The binder, an antibody Fv, covers a mostly helical surface of the toxin HipA from Burkholderiales, where small polar residues and an arginine lie among exposed hydrophobic side chains. All structures and outcomes described here are model predictions that no experiment has verified.

Target sequence, possibly a single domain of the protein: MKQILSVPDQVGPLLQAARKSAGLSQTALAERLGISQSRLSAMELNPASISLAQLLALCGALNLELQVLAKARTADHRAPEW

Starting heavy chain (HC) and light chain (LC): VH: QVQLQQWGAGLLKPSETLSLTCAVYGGSLSGYIWSWIRQPPGKGLEWIGEIFEKEITDYNPSLKSRVTISVDTSKNQFSLKLSSVTAADTAVYYCARLDLYEGSKFLENWGQGTLVTVSS VL: DVVMTQSPLSLPVTPGEPASISCRSSQSLLHPFLGISLDWYLQKPGQSPQLLIYLVSSRASGVPDRFSGSGSGTDFTLKISRVEAEDVGVYYCMQSSFSPPTFGQGTKVEIK

Here is the predicted structure of the unmutated complex.
Amino acid sequence: MKQILSVPDQVGPLLQAARKSAGLSQTALAERLGISQSRLSAMELNPASISLAQLLALCGALNLELQVLAKARTADHRAPEW
Amino acid sequence: QVQLQQWGAGLLKPSETLSLTCAVYGGSLSGYIWSWIRQPPGKGLEWIGEIFEKEITDYNPSLKSRVTISVDTSKNQFSLKLSSVTAADTAVYYCARLDLYEGSKFLENWGQGTLVTVSS
Amino acid sequence: DVVMTQSPLSLPVTPGEPASISCRSSQSLLHPFLGISLDWYLQKPGQSPQLLIYLVSSRASGVPDRFSGSGSGTDFTLKISRVEAEDVGVYYCMQSSFSPPTFGQGTKVEIK
Repeated sequence: MKQILSVPDQVGPLLQAARKSAGLSQTALAERLGISQSRLSAMELNPASISLAQLLALCGALNLELQVLAKARTADHRAPEW
Repeated sequence: QVQLQQWGAGLLKPSETLSLTCAVYGGSLSGYIWSWIRQPPGKGLEWIGEIFEKEITDYNPSLKSRVTISVDTSKNQFSLKLSSVTAADTAVYYCARLDLYEGSKFLENWGQGTLVTVSS
Repeated sequence: DVVMTQSPLSLPVTPGEPASISCRSSQSLLHPFLGISLDWYLQKPGQSPQLLIYLVSSRASGVPDRFSGSGSGTDFTLKISRVEAEDVGVYYCMQSSFSPPTFGQGTKVEIK
């Protein structure tokens, strides 16, 4: 499943959904990461509390990868210009 | 600006339960982690525990069997109970807001402190 | 629990001179997920603690640039480039890389 991330508020629900899909409670994931449940729960609710490094580590633990793709400019469907 | 004001009984006998309340002004309890810290006279600081939302708690293992932190959302308050106190629990008790920022966890807004004395 | 050991415990200072406070942890504070969460607090006489430095070296809002933090692993330092009279009080380091968060025993800075 792929999801386009456009705003920070999408990150928390995405991580929560991935965690639930993996069959993990917040306590279980927090234990794997070596952090408190309160910290993990706050991260899922407030993505500003997550550093870039932590986001990447969460993605790895949840079997997700982040991709950065250029928006399709040629999909504008106009005839090529020269 | 968020302000924290705290109160509770300042003099206890051994075996009683310490009960403190912290009221939050200028902001909501929701979305933040709220903590209690104590400082015995002439000594350093000890983290007691924290609560997120209504029921997600984390307590210092040294105190966990005696500590309860709870929230009253309707009053925008959170509280500390510490059961079976002894003279060793004599301290200034602080409430504080714990901020999570770029992956860090630090205590930014503190209450004014409440001295609790347990008679010997 | 991670034990935080500060030195010196008492630091008499002369205004205008530099000061340095050491904080050493009983284990590396490098957490695989969190990184290093090491903070410094100042408790001025009769006041609640206030945040000075977070994440080893980041100054909290409103903290003068004469305060700086550094360190890694188990050894961390708070420096005051030129001590002012308003800097007196007790300085605490705190680690929150590992549960429970723990404080150093404090360093009392006072004017000679």

Numbering is sequential along each chain, and binder residues are marked HC or LC. Initially, CDR-H1 and CDR-H2 cover the target from S36 to L45, CDR-H3 reaches its R39, S49 and Q54, and CDR-L1 lies over the patch around its I35 and M43. The starting design is the first running best.

Applied to the running best, HC G31Y/G103S is predicted to disfavor binding. In CDR-H1, HC Y31 rests against target L45, which the glycine only grazes. In CDR-H3, HC S103 keeps the backbone hydrogen bond to target S49, replaces the backbone bond to Q54 with a side-chain one, and adds bonds to R39 and S49. These richer contacts do not explain the decline.

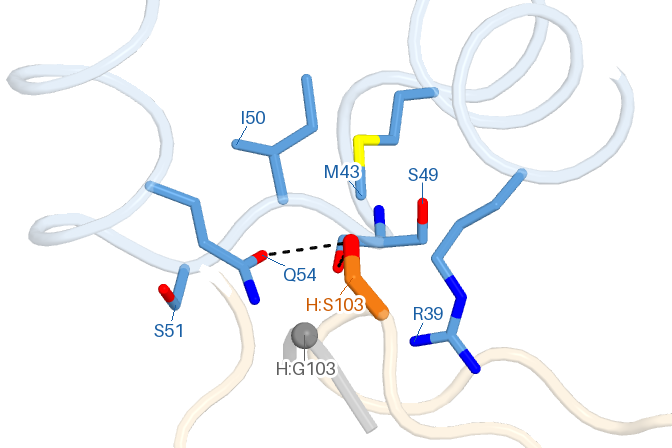
HC G103S near target R39, S49 and Q54, with the old side chain in gray, the new one in orange and target residues in blue. Here and below, any dashes link polar atoms that lie close in one sampled model; the text counts only contacts that most of the models share.

For HC E53Q/S104M, the model shows essentially no effect on binding. HC 53 in CDR-H2 only brushes target L45 before and after, as HC 104 does target R39, although HC L100 loses contact with that arginine. Both positions seem peripheral, and the running best stays.

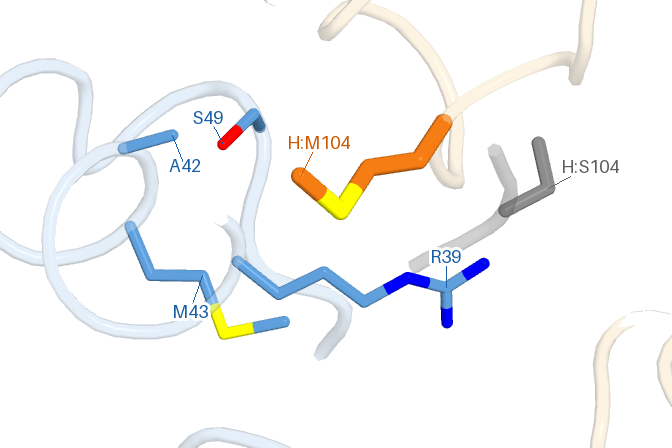
HC S104M with target R39, A42, M43 and S49.

With HC I56T/LC L34F, predicted affinity falls far below that of the running best. Originally HC I56 lies against target Q37 and S38, and LC L34 against target I35 and R39. The mutant cannot be placed reliably, so its contacts are unknown. Threonine offers less nonpolar surface and phenylalanine needs more room, either of which could spoil the fit.

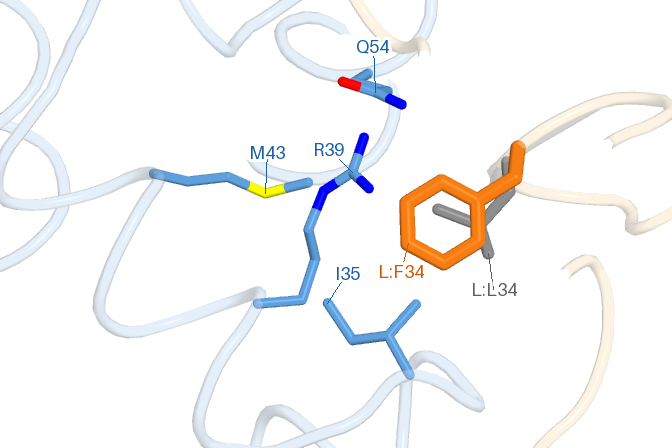
LC L34F with target I35, R39, M43 and Q54.

Against the target, the HC I56E/G103L form is expected to perform far worse than the running best. Its placement is uncertain. Glutamate puts a charge where isoleucine covers target Q37 and S38, while leucine adds bulk where the glycine backbone approaches target S49 and Q54.

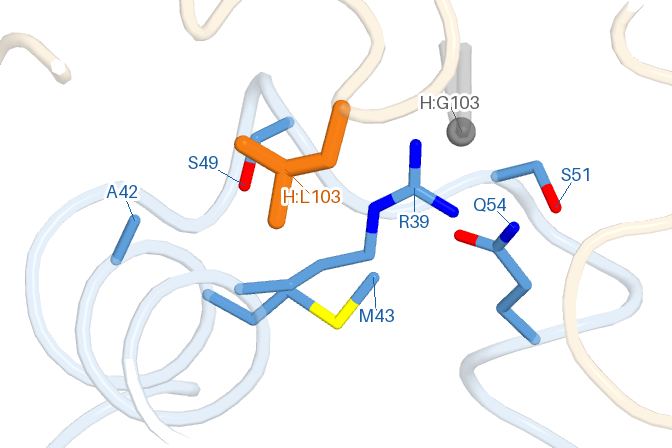
HC G103L, overlaid on the earlier design's pose, with target R39, S49 and Q54.

Probably, HC F52D/E102D leaves the binder holding the target less tightly. The ring of HC F52 spans target S38, S41, A42 and L45, whereas HC E102 only skims A48, S49 and S51. No dependable pose emerges, but a short, charged aspartate seems a poor substitute for that broad nonpolar contact.

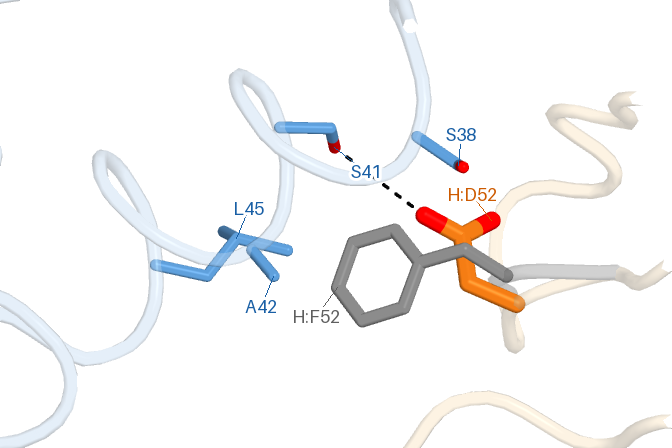
HC F52D with target S38, S41, A42 and L45.

HC S104T/LC L34F disfavors binding in the model. HC S104 has only marginal contact with target R39, while LC L34 sits against I35 and R39, and the new contacts are unresolved. This second decline with LC L34F suggests that a rigid ring fits poorly there, though the mutation is never tested alone.

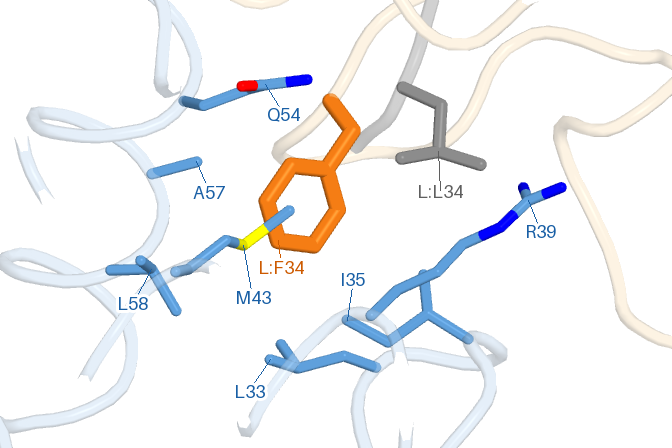
LC L34F amid target L33, I35, R39, M43 and Q54.

The computed effect of HC K105D/LC F33R is unfavorable. HC K105 in CDR-H3 holds a positive charge close to target R39, and aspartate turns this into a salt bridge; HC E50 also pairs with R39. However, LC F33 nestles among target L33, I35, M43, Q54, A57 and L58, of which arginine retains only A57. LC H31 also loses its hydrogen bond to target G34. Uncovering the hydrophobic patch plausibly costs more than the better electrostatics return.

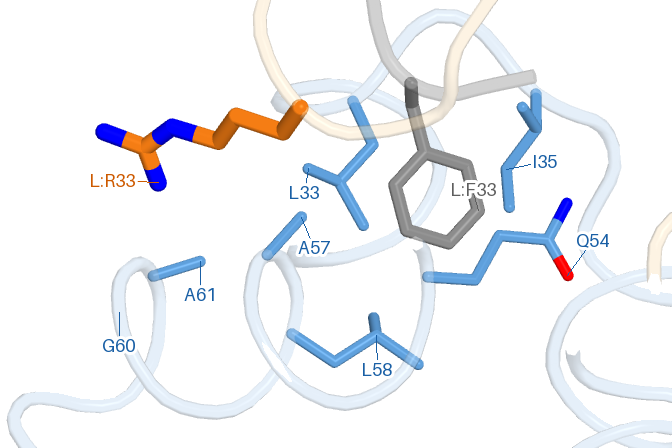
LC F33R with target L33, I35, Q54, A57 and L58.

Predicted affinity is sharply diminished for HC I33A/LC L34R. The model finds no convincing arrangement for this design. Alanine would give up much of the contact that HC I33 in CDR-H1 makes with target S38 and A42, and arginine at LC 34 would bring a like charge toward target R39.

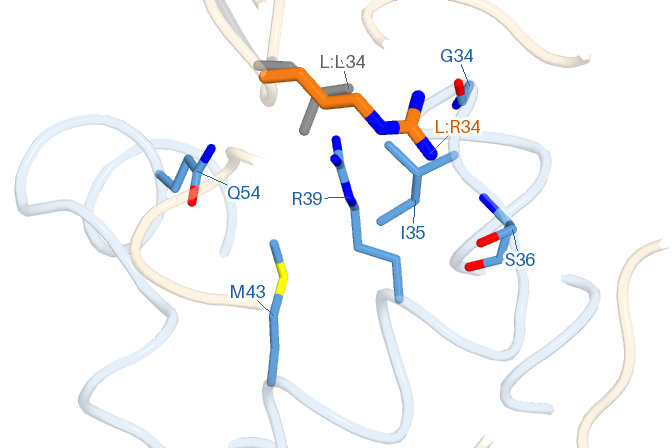
LC L34R, overlaid on the earlier design's pose, with target I35, R39 and M43.

The HC F52D/LC F33Y form is modelled as binding far more weakly than the running best. Its contacts cannot be established. It again removes the ring over target A42 and L45, and adds a hydroxyl at the largely nonpolar patch around target I35 and L58. The drop exceeds that of the earlier HC F52D design, hinting that the hydroxyl carries its own cost.

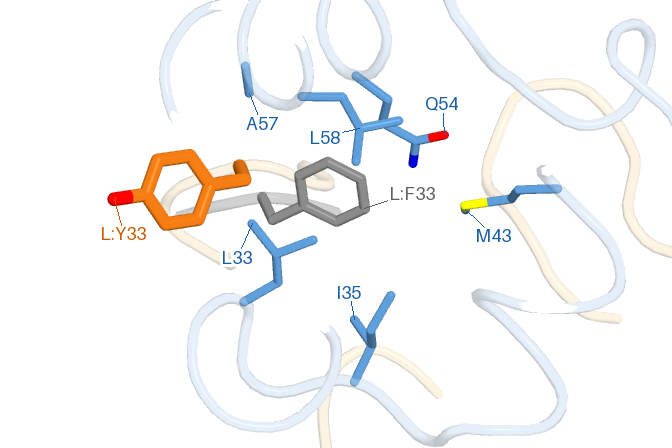
LC F33Y, overlaid on the earlier design's pose, with target L33, I35, M43 and L58.

HC G103L/LC F33W probably leaves the binder gripping the target much less tightly. The binding geometry is again in doubt. Both mutations enlarge residues that sit close to target Q54, the glycine through its backbone and the phenylalanine through its ring, so crowding is a reasonable inference.

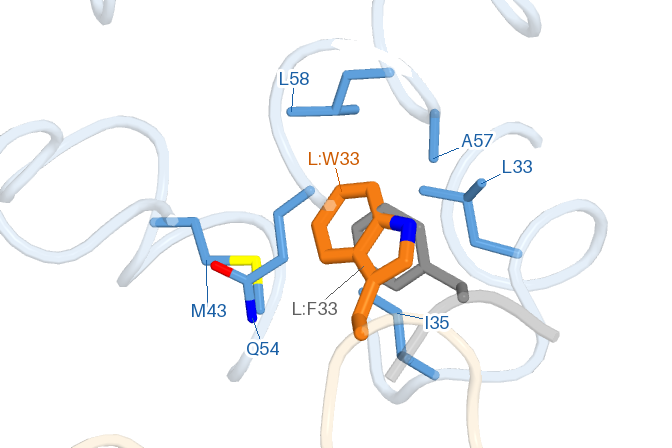
LC F33W with target L33, I35, M43, Q54, A57 and L58.

Applied to the running best, HC F52M/Y101V is predicted to favor binding. Methionine, flexible and nonpolar, preserves the phenylalanine's contacts with target S38, S41, A42 and L45. In CDR-H3, HC Y101 has no consistent target contact and valine only grazes S49, but neighboring HC E102 gains a backbone hydrogen bond to target S49 and contact with S51. HC E53 also settles against target L45, while HC D58 eases away from S36. A better-seated CDR-H3 may account for the gain, and both mutations carry forward.

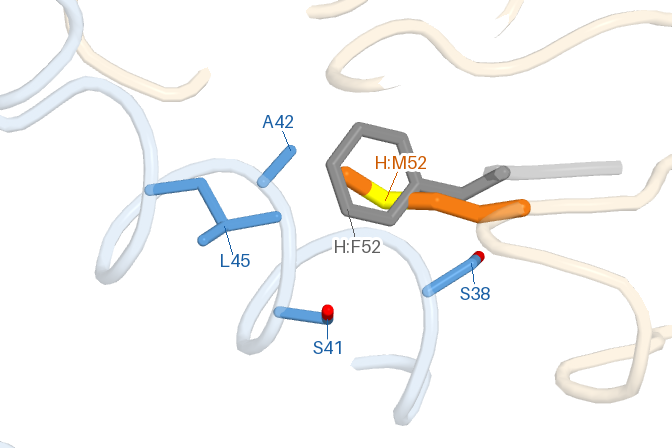
HC F52M with target S38, S41, A42 and L45.

The computed effect of HC E50T/D58R is strongly unfavorable. In CDR-H2, HC E50 hydrogen-bonds to target S38 and HC D58 lightly touches S36. The mutant has no trustworthy pose. Threonine may be too short to keep that bond, and trading two acids for a neutral and a basic residue should suit the region near target R39 poorly.

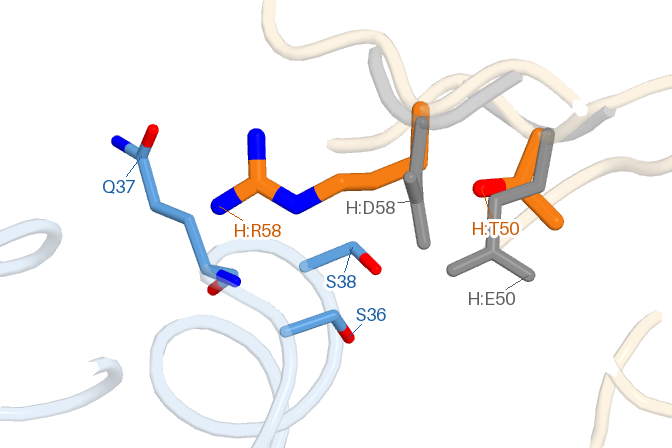
HC E50T/D58R, overlaid on the earlier design's pose, with target S36, Q37 and S38.

With HC M52F/K105F, predicted affinity improves over the running best. The restored HC F52 meets the same target residues as methionine. HC F105 removes the like charge beside target R39, still lies along that side chain, and extends to A42 and M43. R39 also gains a salt bridge with HC E50 and contact with HC I33, although HC E53 and E102 give up some contacts. The new ring is the likelier cause, but it is not isolated. This design, which retains HC Y101V, becomes the running best.

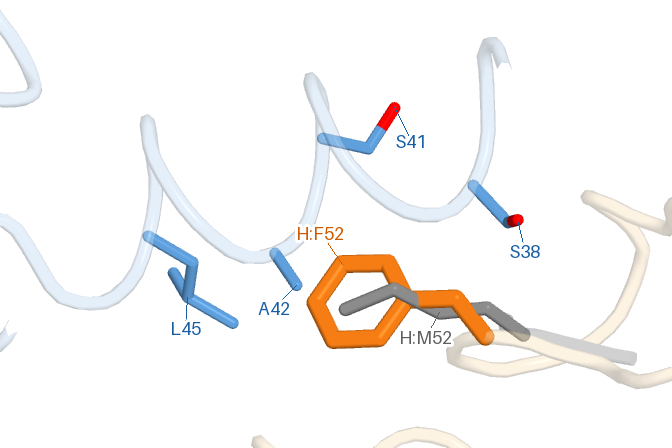
HC M52F with target S38, S41, A42 and L45.

Against the target, the HC F52Y/G103N form is expected to perform far worse than the running best. Tyrosine keeps the phenylalanine's contacts. Asparagine keeps the backbone bond to target S49 and reaches I50 and S51, but loses the bond to Q54. Backbone bonds from HC E102 to target S49 and from HC G31 to target N46 also disappear. As with serine and leucine, a side chain at HC 103 may disturb the loop's close approach.

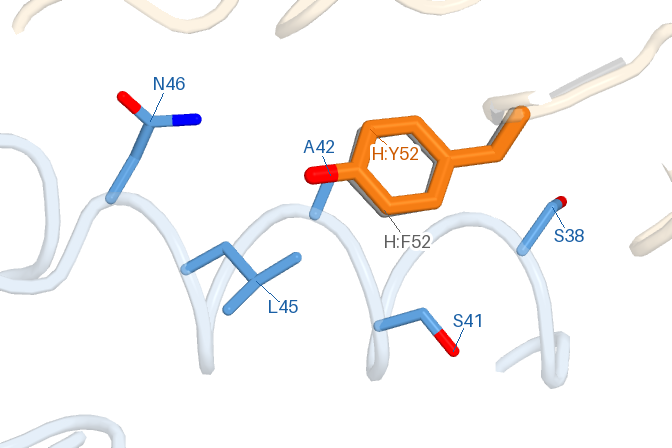
HC F52Y with target S38, S41, A42, L45 and N46.

Most likely, HC E50N/L100H leaves the binder attached much less tightly. Asparagine forfeits both the hydrogen bond to target S38 and the salt bridge with R39. In CDR-H3, histidine keeps the leucine's contacts with target M43 and S49 and adds hydrogen bonds to S49, while HC F105 slips off A42. New bonds from HC D58 to target S38 and LC S96 to target R39 apparently fail to compensate for the lost acid.

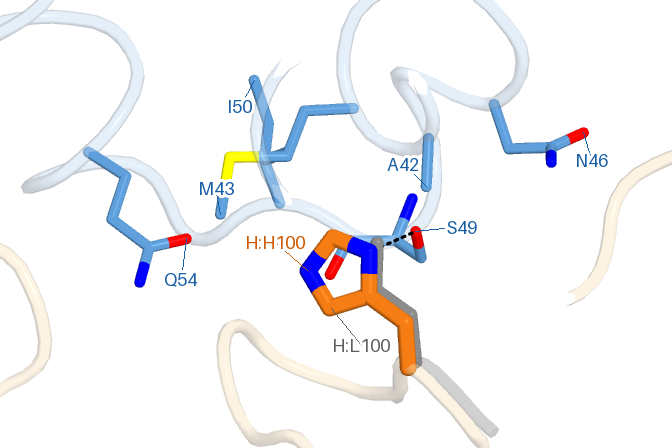
HC L100H with target A42, M43, S49 and Q54.

HC I56V/LC S96R strongly disfavors binding in the model. Valine still touches target Q37 and S38, and LC 96 in CDR-L3 remains at the fringe of target R39. The contacts do not explain so large a drop, though a positive charge near R39 and a smaller side chain at HC 56 could each contribute.

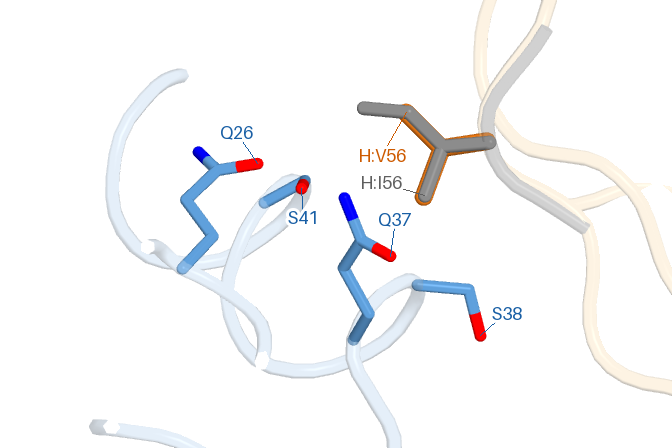
HC I56V with target Q26, Q37, S38 and S41.

The best design overall differs from the start by HC Y101V/K105F. It has a confidently modelled interface and is predicted to bind far better than the starting design.

Its sequences are: VH: QVQLQQWGAGLLKPSETLSLTCAVYGGSLSGYIWSWIRQPPGKGLEWIGEIFEKEITDYNPSLKSRVTISVDTSKNQFSLKLSSVTAADTAVYYCARLDLVEGSFFLENWGQGTLVTVSS VL: DVVMTQSPLSLPVTPGEPASISCRSSQSLLHPFLGISLDWYLQKPGQSPQLLIYLVSSRASGVPDRFSGSGSGTDFTLKISRVEAEDVGVYYCMQSSFSPPTFGQGTKVEIK

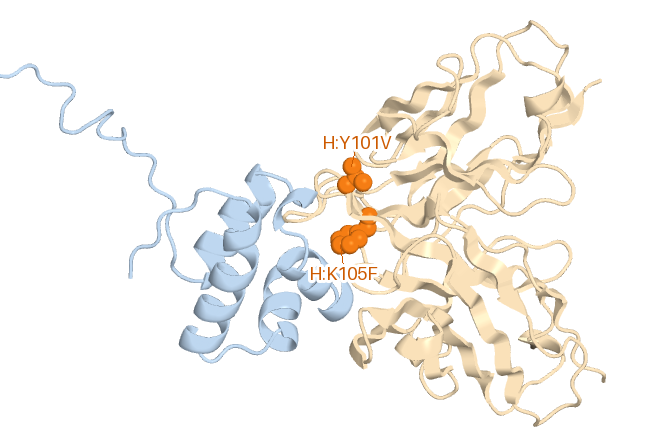
The whole final complex, with the target in pale blue, the binder in pale orange and side chains that differ from the start as orange spheres.

Because mutations come in pairs, preferences at single positions remain inferences. The predictions favor nonpolar cover of the target's helical face: phenylalanine or methionine at HC 52 over A42 and L45, isoleucines at HC 33 and 56 around S38, and leucine at HC 100 against M43. The patch formed by target L33, I35, M43, A57 and L58 appears best served by LC F33, with LC L34 alongside. Target R39 is best matched by glutamate at HC 50, which also bonds to S38, and phenylalanine at HC 105. Glycine at HC 103, with valine at HC 101, suits the backbone bonding of CDR-H3 to target S49 and Q54.

The predictions argue against positive charge near target R39, loss of the acid at HC 50, any added side chain at HC 103, smaller or more polar residues at HC 33, 52 and 56, and bulkier or charged ones at LC 33 and 34. Extra hydrogen bonds alone do not appear to offset such changes.